# Shaping a minibinder for shikimate kinase

How can a small protein hold a surface where greasy side chains lie among charged ones and backbone groups offer hydrogen bonds? That was the problem at this site on a shikimate kinase from the Terrabacteria group. All structures and outcomes here were predicted by a model, and none was measured.

Target sequence: MRSALAAGNHIMLPEIRSDRRPNLVLIGFMGTGKSTIGRLCARRLDMEFRDSDALIEQRTNLSIPQIFAEKGEPWFRRIERIIIEELASHQGLVIATGGGVPLDPTNVERLRASGLLVLLRAQPDVILERVGPVHKRPLLAQGTDPKERIRTLLAEREAAYRKAAHCVVDTSHCSPEESAEKVVLLYKVTQGG

Starting binder: DDDDDDDDIEEVDPAFLRMAIRAIRRLIRRYLRLDDRNSRAGRRLRRRIRRRARVLVRLIRNQ

In silico complex, binder last:
């Protein structure tokens, strides 16, 4: 079903002010705090917040696990690319992205052209604690040891994450508020106003 | 486990540094255009420039 995604029901951003500031984009693995920290950053900067995974679920009327089970990962990645392209065409947004977004160089190119990319990192133990029930996470539900699965996926993704990011913030030992403070500082350092 | 080292190290790439340098230059130009650089607005802008410069020097040294 492509009609809801192809015709006038794209991402609706009706509440965006005429904001000419570059986007602030949070990338990184699941459980690093992208959505929570992103909302805090948006509030501190008086910018609108968007979460790419939430938008995918809104546009498809399916949860991410349902999409993987019913449509498959290649289909999910195609929808994700459409959502990222639309988000990157705007200014003045704080964007939390799904963990697989930076694996596609096209997504990275569009996002870097739109603003500042900040990689949020955390240690595997911290990620495991934050993600909660692993059976609800398609990429973690496989195999026998979720922590080792996290470590393996992180190792596979590290080069892509580092290549995509303008800067890196480790959230392992920080509250969400402290992490947001660091991210906002880095963003403001890049702004003339 | 040394929390001090972790708190002071952020990794940045060359594009970040270029953006930060451009931004501080814009602030300096705005400051130099003020009619009264010792006004409340001028003092605030000067403090902001100093803070941004201090952060940028720290980031460059820690790369």
């Amino acid at each position: 079903m492509r009609s809801a995604l192809a015709a006038g029901n794209h991402i609706m951003l009706p509440e965006i002010r005429s904001d000419r500031r570059p986007n602030l984009v949070l990338i990184g693995f699941m459980g690093t705090g992208k959505s929570t920290i992103g909302r805090l950053c948006a509030r501190r900067l008086d910018m609108e917040f968007r979460d790419s995974d939430a938008l995918i679920e809104q546009r498809t009327n399916l949860s991410i696990p349902q999409i993987f089970a019913e449509k498959g990962e290649p289909w999910f990645r195609r929808i994700e690319r459409i959502i990222i392209e639309e988000l990157a065409s705007h200014q003045g947004l704080v964007i939390a992205t799904g963990g697989g977004v930076p694996l596609d160089p096209t997504n990275v190119e569009r996002l870097r052209a739109s603003g500042l990319l900040v990689l949020l990192r955390a240690q595997p133990d911290v990620i495991l604690e934050r993600v909660g029930p692993v059976h609800k996470r398609p990429l973690l539900a496989q195999g026998t040891d979720p922590k080792e699965r996290i470590r393996t996926l992180l190792a596979e993704r590290e080069a892509a994450y580092r290549k995509a990011a303008h800067c890196v913030v480790d959230t392992s030992h920080c509250s969400p508020e402290e992490s947001a403070e660091k991210v906002v500082l880095l963003y403001k350092v890049t702004q003339g106003g | 486990d040394d929390d001090d080292d972790d708190d002071d190290i952020e990794e940045v790439d060359p594009a970040f540094l270029r953006m930060a340098i451009r931004a501080i230059r814009r602030l300096i130009r705005r400051y130099l255009r003020l009619d009264d650089r010792n006004s409340r607005a001028g003092r605030r802008l000067r403090r902001r420039i100093r803070r941004r410069a201090r952060v940028l020097v720290r980031l460059i040294r820690n790369q």

The 63-residue binder began with an acidic tail, followed by a short strand and two helices. The strand paired with the target's strand around Val168, while the helices lay against the target helix carrying Leu186 and Val189. Every mutation was made in the binder, and each variant was compared with the current lead, initially the starting design.

## Variant 1

Ala23, against target Thr190 and Gln191, became Gln, and Arg26, which grazed target Gln191 and Gly192, became His. The variant was predicted to bind worse. Gln23 kept the same neighbours, but His26 had no lasting partner and binder Phe16 lost target Val189. The larger side chain at 23 may have nudged the helix away.

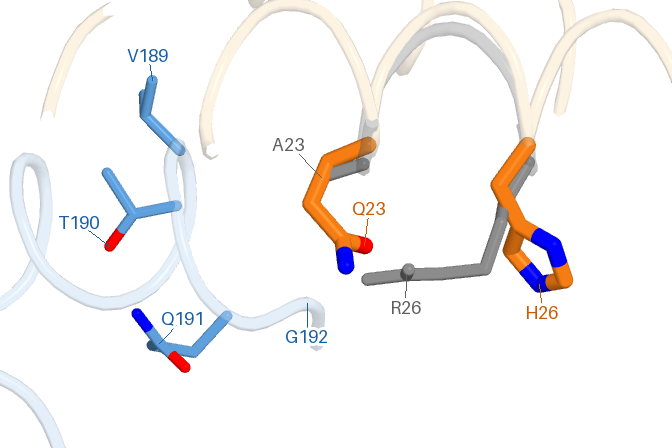
Ala23 to Gln and Arg26 to His near Thr190, Gln191 and Gly192, with old side chains gray, new ones orange and target residues blue. Only one of the repeated predictions is pictured each time, with dashes for its possible hydrogen bonds; the text counts only contacts that most of the models share.

## Variant 2

Met19 to Arg replaced a contact with target His166 and Thr190, and Val55 to Asp one with target Leu185 and Val189. Computed binding fell steeply, and the model could not place the binder reliably. Both mutations put charge into nonpolar contacts, where shedding water was probably costly.

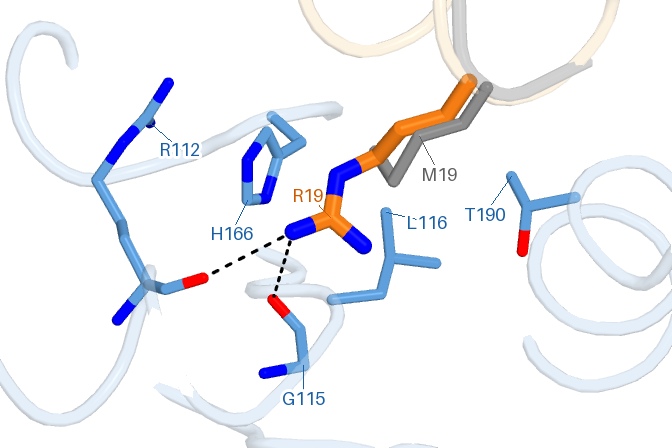
Met19 to Arg near target His166 and Thr190.

## Variant 3

Glu11 and Phe16 both became Tyr. Glu11 had formed a salt bridge with target Arg162 and backbone bonds with Val168, while Phe16 nestled among target Leu116, His166, Cys167, Leu186, Val189 and Thr190. Predicted binding improved, making this the current lead.

Tyr16 kept most of that pocket and added a hydrogen bond to the backbone of target Leu186. Tyr11 made only glancing contacts, and binder Glu10 took over the salt bridge. The added hydrogen bond was a plausible cause, though neither mutation was tested alone.

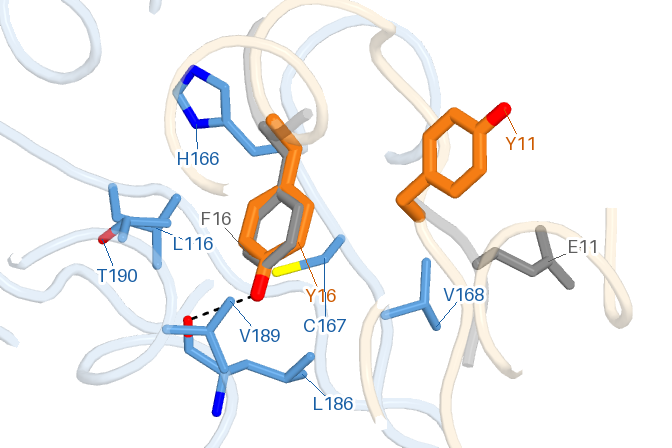
Phe16 to Tyr and Glu11 to Tyr near target Leu116, His166, Val168 and Leu186.

## Variant 4

Asp8, which had a backbone bond to target Asp170 and a salt bridge to Lys182, became Pro. Leu27, resting on target Gly192, became Ile. The pair ranked worse. Ile27 kept its contact and Pro8 the backbone bond, but the salt bridge vanished, as did binder Val12's backbone bond to target His166. Either loss could have loosened the strand.

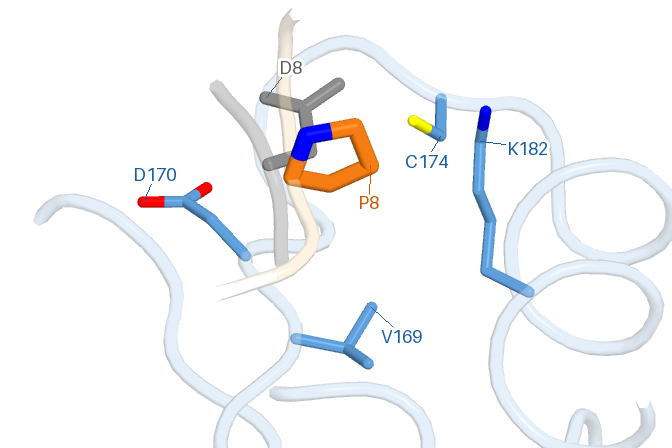
Asp8 to Pro near target Asp170 and Lys182.

## Variant 5

Asp8 to Tyr altered the same partner of target Asp170 and Lys182, and Leu59 to Phe enlarged a residue touching target Leu186. These mutations were expected to reduce affinity greatly. Phe59 still reached Leu186, and Tyr8 lay against Lys182, but both the salt bridge and the backbone bond at 8 were gone. Mere contact seemed a poor substitute for them.

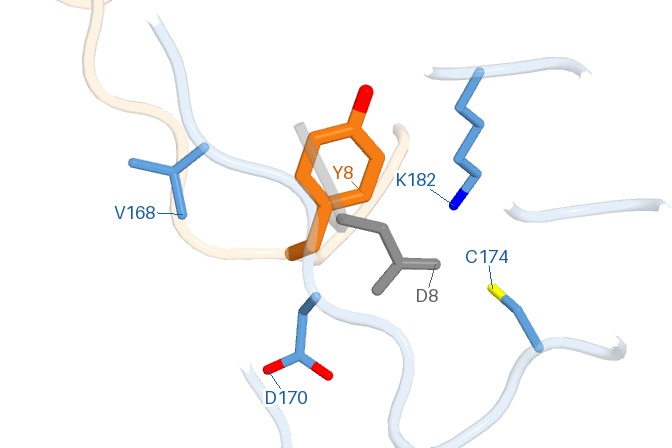
Asp8 to Tyr near target Asp170 and Lys182.

## Variant 6

Val12, touching target Ala165, His166 and Val168, became Asn, and Ala23, beside target Thr190 and Gln191, became Gln. The variant ranked far worse, with no dependable bound arrangement. Asn is polar and less suited to strands than Val, which may have compounded any crowding at 23.

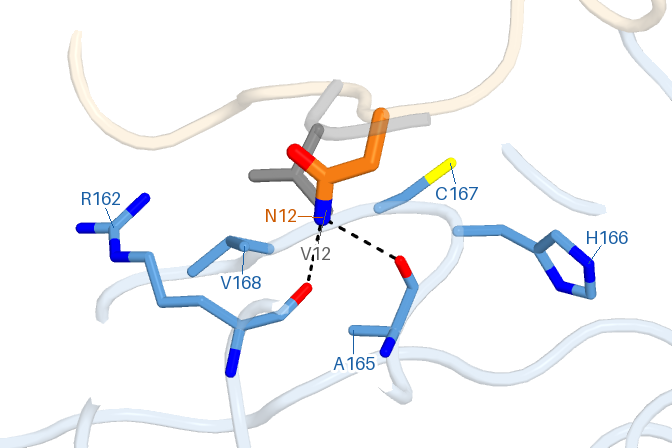
Val12 to Asn near target Ala165, His166 and Val168.

## Variant 7

The mutations were Asp5 to Ser, Tyr16 to Lys, Arg30 to Tyr and Val55 to Leu. Asp5 had no regular partner, Tyr16 filled its pocket, Arg30 bonded to the backbone of target Gly192, and Val55 touched target Leu185 and Val189. Predicted binding was much reduced.

The binder shifted. Lys16 lost target Cys167 and Leu186, Tyr30 lost its hold, and Leu55 kept only Leu185, although Ser5 gained a hydrogen bond to target Lys182. Trading a ring for a charge in a largely nonpolar pocket was a likely contributor.

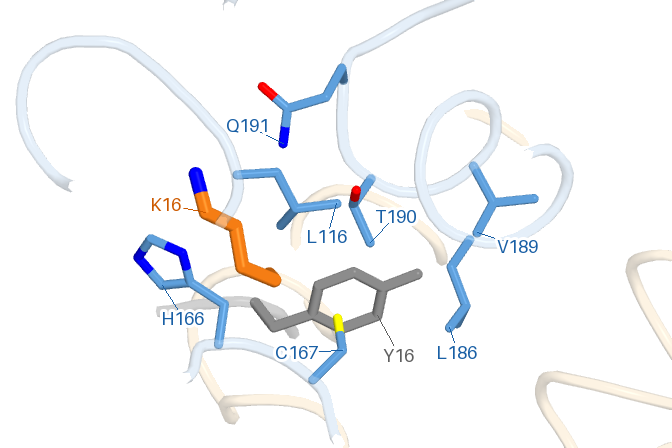
Tyr16 to Lys near target Leu116, Cys167, Leu186 and Thr190.

## Variant 8

Asp13 to His changed a residue with a salt bridge to target Arg112 and a backbone bond to His166. Arg48, brushing target Gly193, became Tyr. Computed binding went down sharply. His13 kept the backbone bond but not the salt bridge, and Tyr48 only skimmed target Lys188, suggesting that the negative charge at 13 mattered.

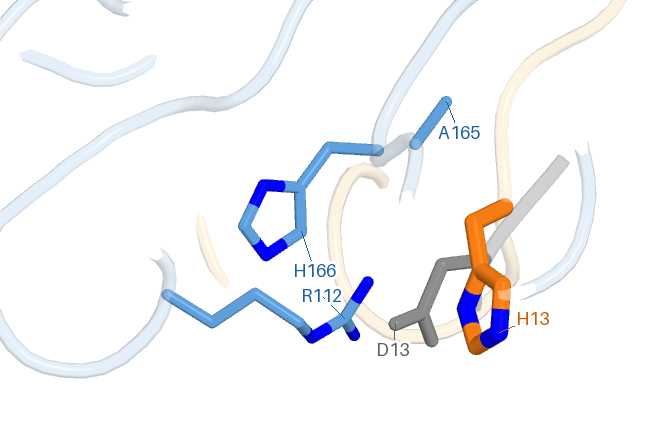
Asp13 to His near target Arg112 and His166.

## Variant 9

Ala23, beside target Thr190 and Gln191, became Lys, and Leu59, on target Leu186, became Met. This variant was predicted to bind far worse, and its placement was uncertain. As with Gln, a long side chain at 23 may have fitted poorly, though Met59 could have shared the blame.

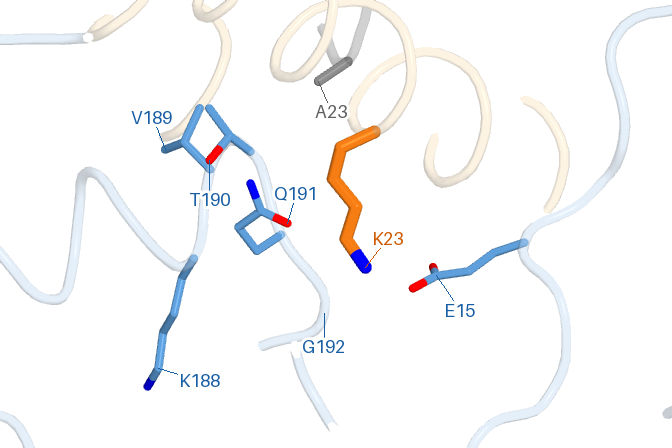
Ala23 to Lys near target Thr190 and Gln191.

## Variant 10

Asp4 to Pro and Asp6 to Leu changed tail residues that had no consistent target contact. The mutations were expected to enhance affinity, and the variant became the current lead.

Pro4 settled against target Glu181 and Leu185, and Leu6 lightly touched Leu185. The nearby strand also rearranged, with binder Glu10 leaving target Arg162. Nonpolar tail residues probably suited the exposed leucine, and removing acids may have eased repulsion from Glu181.

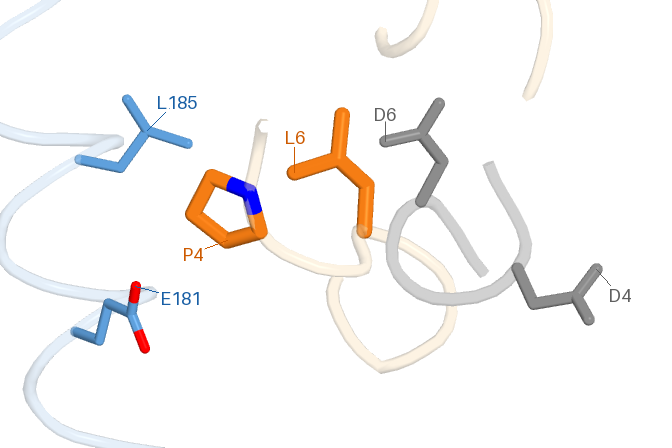
Asp4 to Pro and Asp6 to Leu near target Glu181 and Leu185, with the old binder laid onto the new pose.

## Variant 11

Tyr11, now against target Arg162 and Val168, became Phe. Arg52, which touched target Lys188 and Val189 and bonded to the Lys188 backbone, became Glu. Predicted binding was essentially unchanged, so the current lead stayed. Phe11 reproduced the tyrosine's contacts, while Glu52 kept only Val189. Neither the hydroxyl at 11 nor the positive charge at 52 appeared essential.

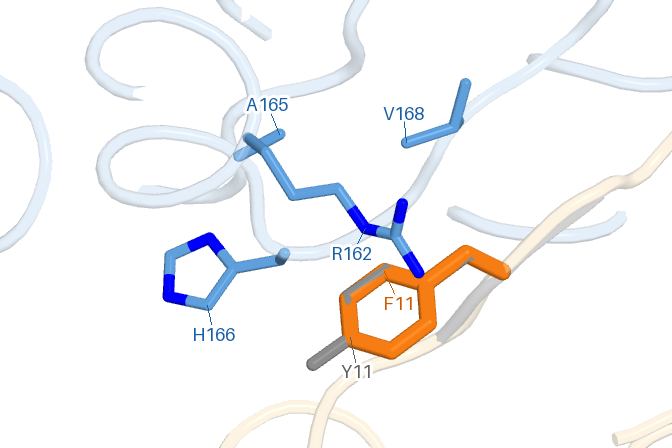
Tyr11 to Phe near target Arg162 and Val168.

## Variant 12

This variant combined Ile9 to Val, Glu10 to Tyr, Asp13 to Gln and Arg26 to His. Ile9 had touched target Leu186, and Arg26 had grazed target Thr190 to Gly192. Glu10 and Asp13 had formed salt bridges with target Arg121 and Arg112, respectively. It ranked worse.

Val9 kept Leu186 and His26 touched Gly192, but Tyr10 lost its salt bridge and a backbone bond to target Val168. Gln13 hydrogen-bonded to Arg112 and nearby target backbone, yet these neutral bonds apparently could not offset the losses.

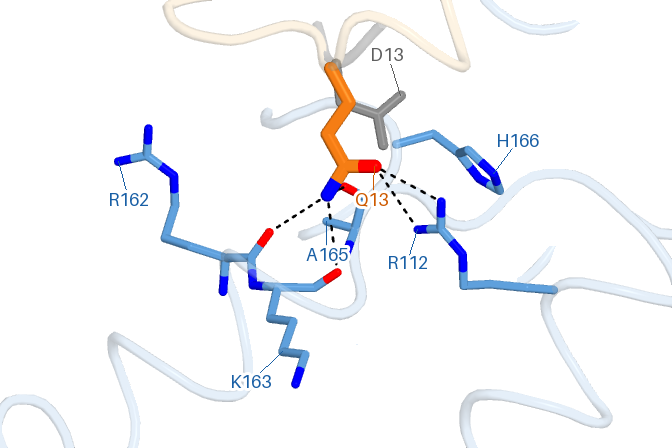
Asp13 to Gln near target Arg112, Arg162, Ala165 and His166.

## Variant 13

Pro4, on target Glu181 and Leu185, became Val, and Arg52, on target Lys188 and Val189, became Lys. Computed binding held about level. Val4 still covered Leu185, and Lys52 bonded to the backbone of target Lys188 and Gln191. Each replacement seemed to preserve enough of the old chemistry.

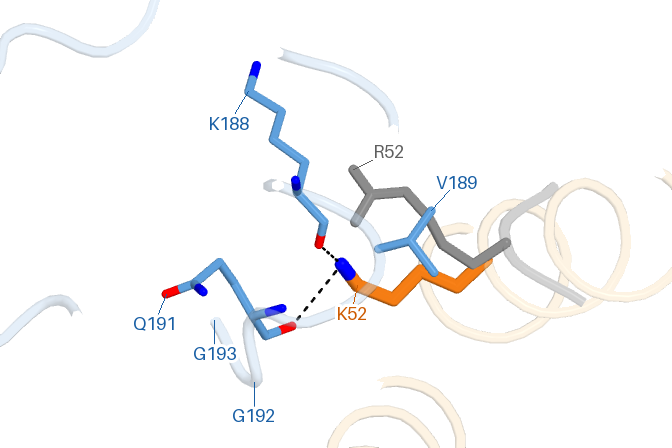
Arg52 to Lys near target Lys188, Val189 and Gln191.

## Variant 14

Asp8 to Glu and Glu10 to Arg altered the partners of target Lys182 and Arg121. Alongside them, Tyr16 in its pocket became Ser, and Ala20, just touching target Val189 and Thr190, became Val. Predicted binding dropped heavily, and no trustworthy complex emerged. Ser16 would have left the pocket mostly empty and Arg10 could have repelled Arg121, but their effects could not be separated.

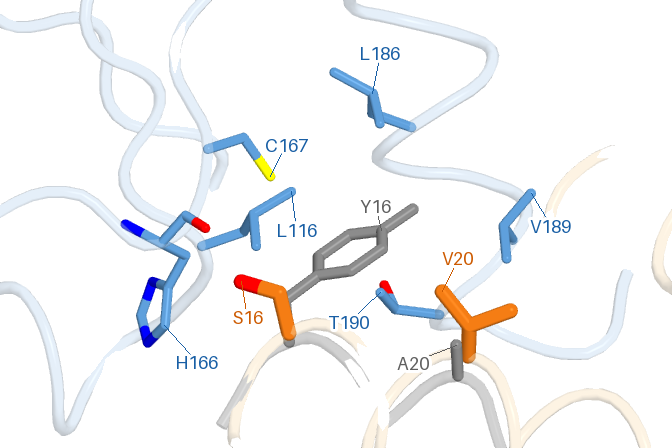
Tyr16 to Ser and Ala20 to Val near target Leu116, Leu186 and Val189, with the variant laid onto the earlier design's pose.

## Variant 15

Leu6, grazing target Leu185, became Asp, and Tyr11, on target Arg162 and Val168, became Ile. Asp8 to Ser and Asp13 to Met replaced the acids facing target Lys182 and Arg112. The variant ranked far worse.

Asp6 took up a salt bridge with Lys182, and Ser8 hydrogen-bonded to it. However, Met13 could not pair with Arg112's charge, Ile11 lost its backbone bond to Val168, and binder Pro4 left Leu185. Weakened anchoring all along this segment was the likely cause.

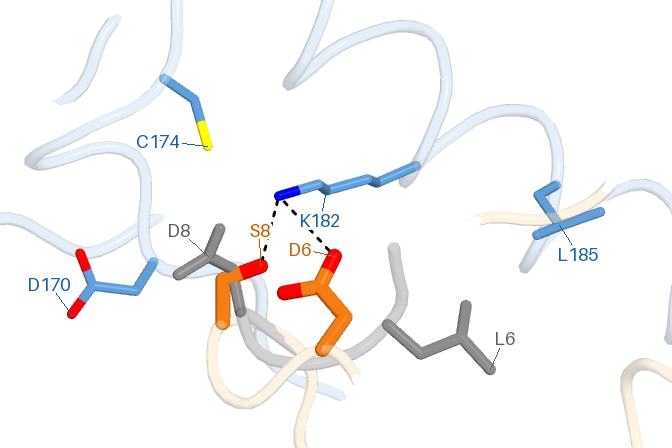
Asp8 to Ser and Leu6 to Asp near target Asp170, Lys182 and Leu185.

## Variant 16

Asp7 to Ser and Arg33 to Ala, both without stable target contacts, accompanied Glu10 to Leu and Arg52 to Leu. Glu10 had paired with target Arg121 but sat near the like charge of Asp170, and Arg52 had lain on target Lys188 and Val189. The variant was predicted to bind better and became the current lead.

Leu10 kept the backbone bond to target Val168 and rested against Val168 and Asp170. Leu52 covered target Val189, Gly192 and Gly193, while Ser7 and Ala33 stayed free. Binder Asp5 gained a salt bridge to target Lys182. Less repulsion and more nonpolar contact may together have outweighed the lost Arg121 pairing.

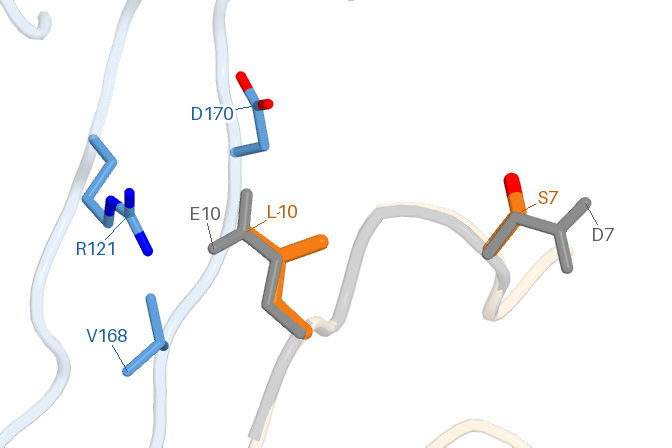
Glu10 to Leu and Asp7 to Ser, with target Arg121, Val168 and Asp170.

## Variant 17

Val55, in light contact with target Leu185 and Val189, became Ile, and Arg61, with no persistent partner, became Ala. Computed binding went down markedly. Ile55 pressed on Leu185, Ala61 remained free, and binder Asp5 and Asp13 lost their salt bridges. Even one extra carbon at 55 may have displaced the binder.

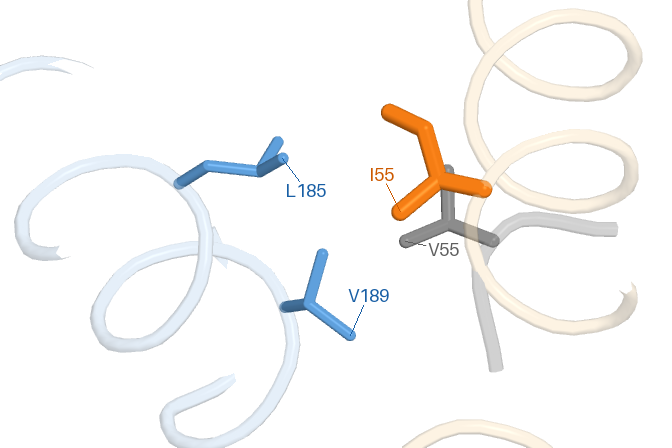
Val55 to Ile near target Leu185 and Val189.

## Variant 18

Leu34 to Met and Arg61 to Ala changed residues lacking steady contact with the target. The variant ranked about the same, and the current lead was kept. Neither new residue engaged the target. Because Ala61 was tolerated here, Ile55 was the likelier cause of the preceding drop.

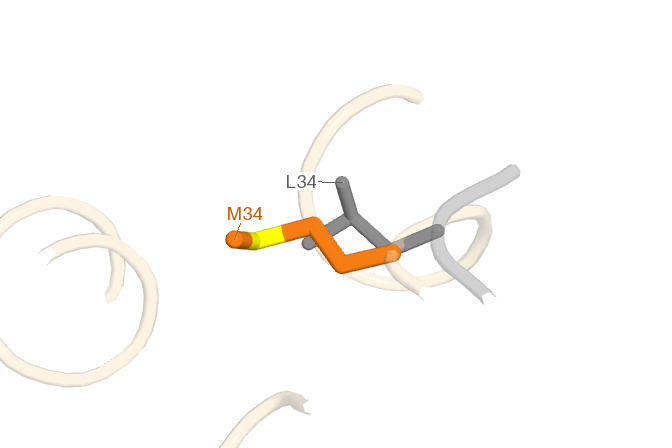
Leu34 to Met, with no target residue close enough to be drawn.

## What the predictions favored

The best design was variant 16, which also carried the mutations of variants 3 and 10. It ranked far better than the start, with a confidently modelled interface.

Final binder: DDDPDLSDILYVDPAYLRMAIRAIRRLIRRYLALDDRNSRAGRRLRRRIRRLARVLVRLIRNQ

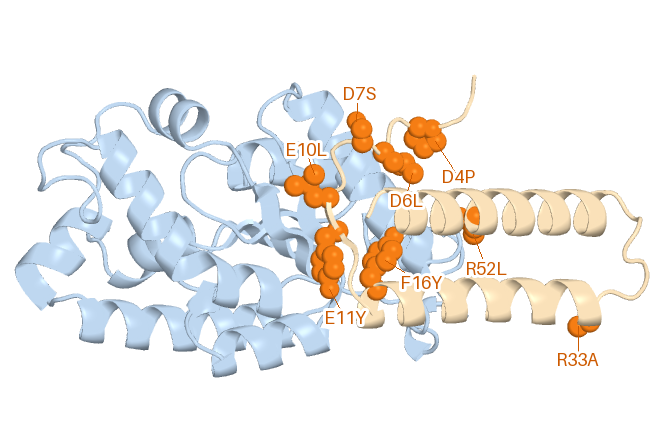
The final complex, with the target pale blue, the binder pale orange and side chains that differ from the start as orange spheres.

Most mutations were tested in groups, so these preferences remained inferences. The predictions favored a binder strand bonded to the target backbone at His166, Val168 and Asp170, flanked by Asp8 and Asp13 pairing with target Lys182 and Arg112. Within that strand, Leu suited position 10, either Tyr or Phe suited 11, and Val was retained at 12.

They also favored an aromatic ring at binder position 16, with Tyr able to bond to the backbone of target Leu186. Nonpolar side chains at binder positions 4, 19, 52 and 59 covered the target helix from Leu185 to Thr190, although 52 also tolerated charge.

The changes to avoid, on these predictions, were replacing the binder's acids at 8 or 13, removing the ring at 16, putting charge at 19 or 55, and exceeding the size of Ala23 or Val55.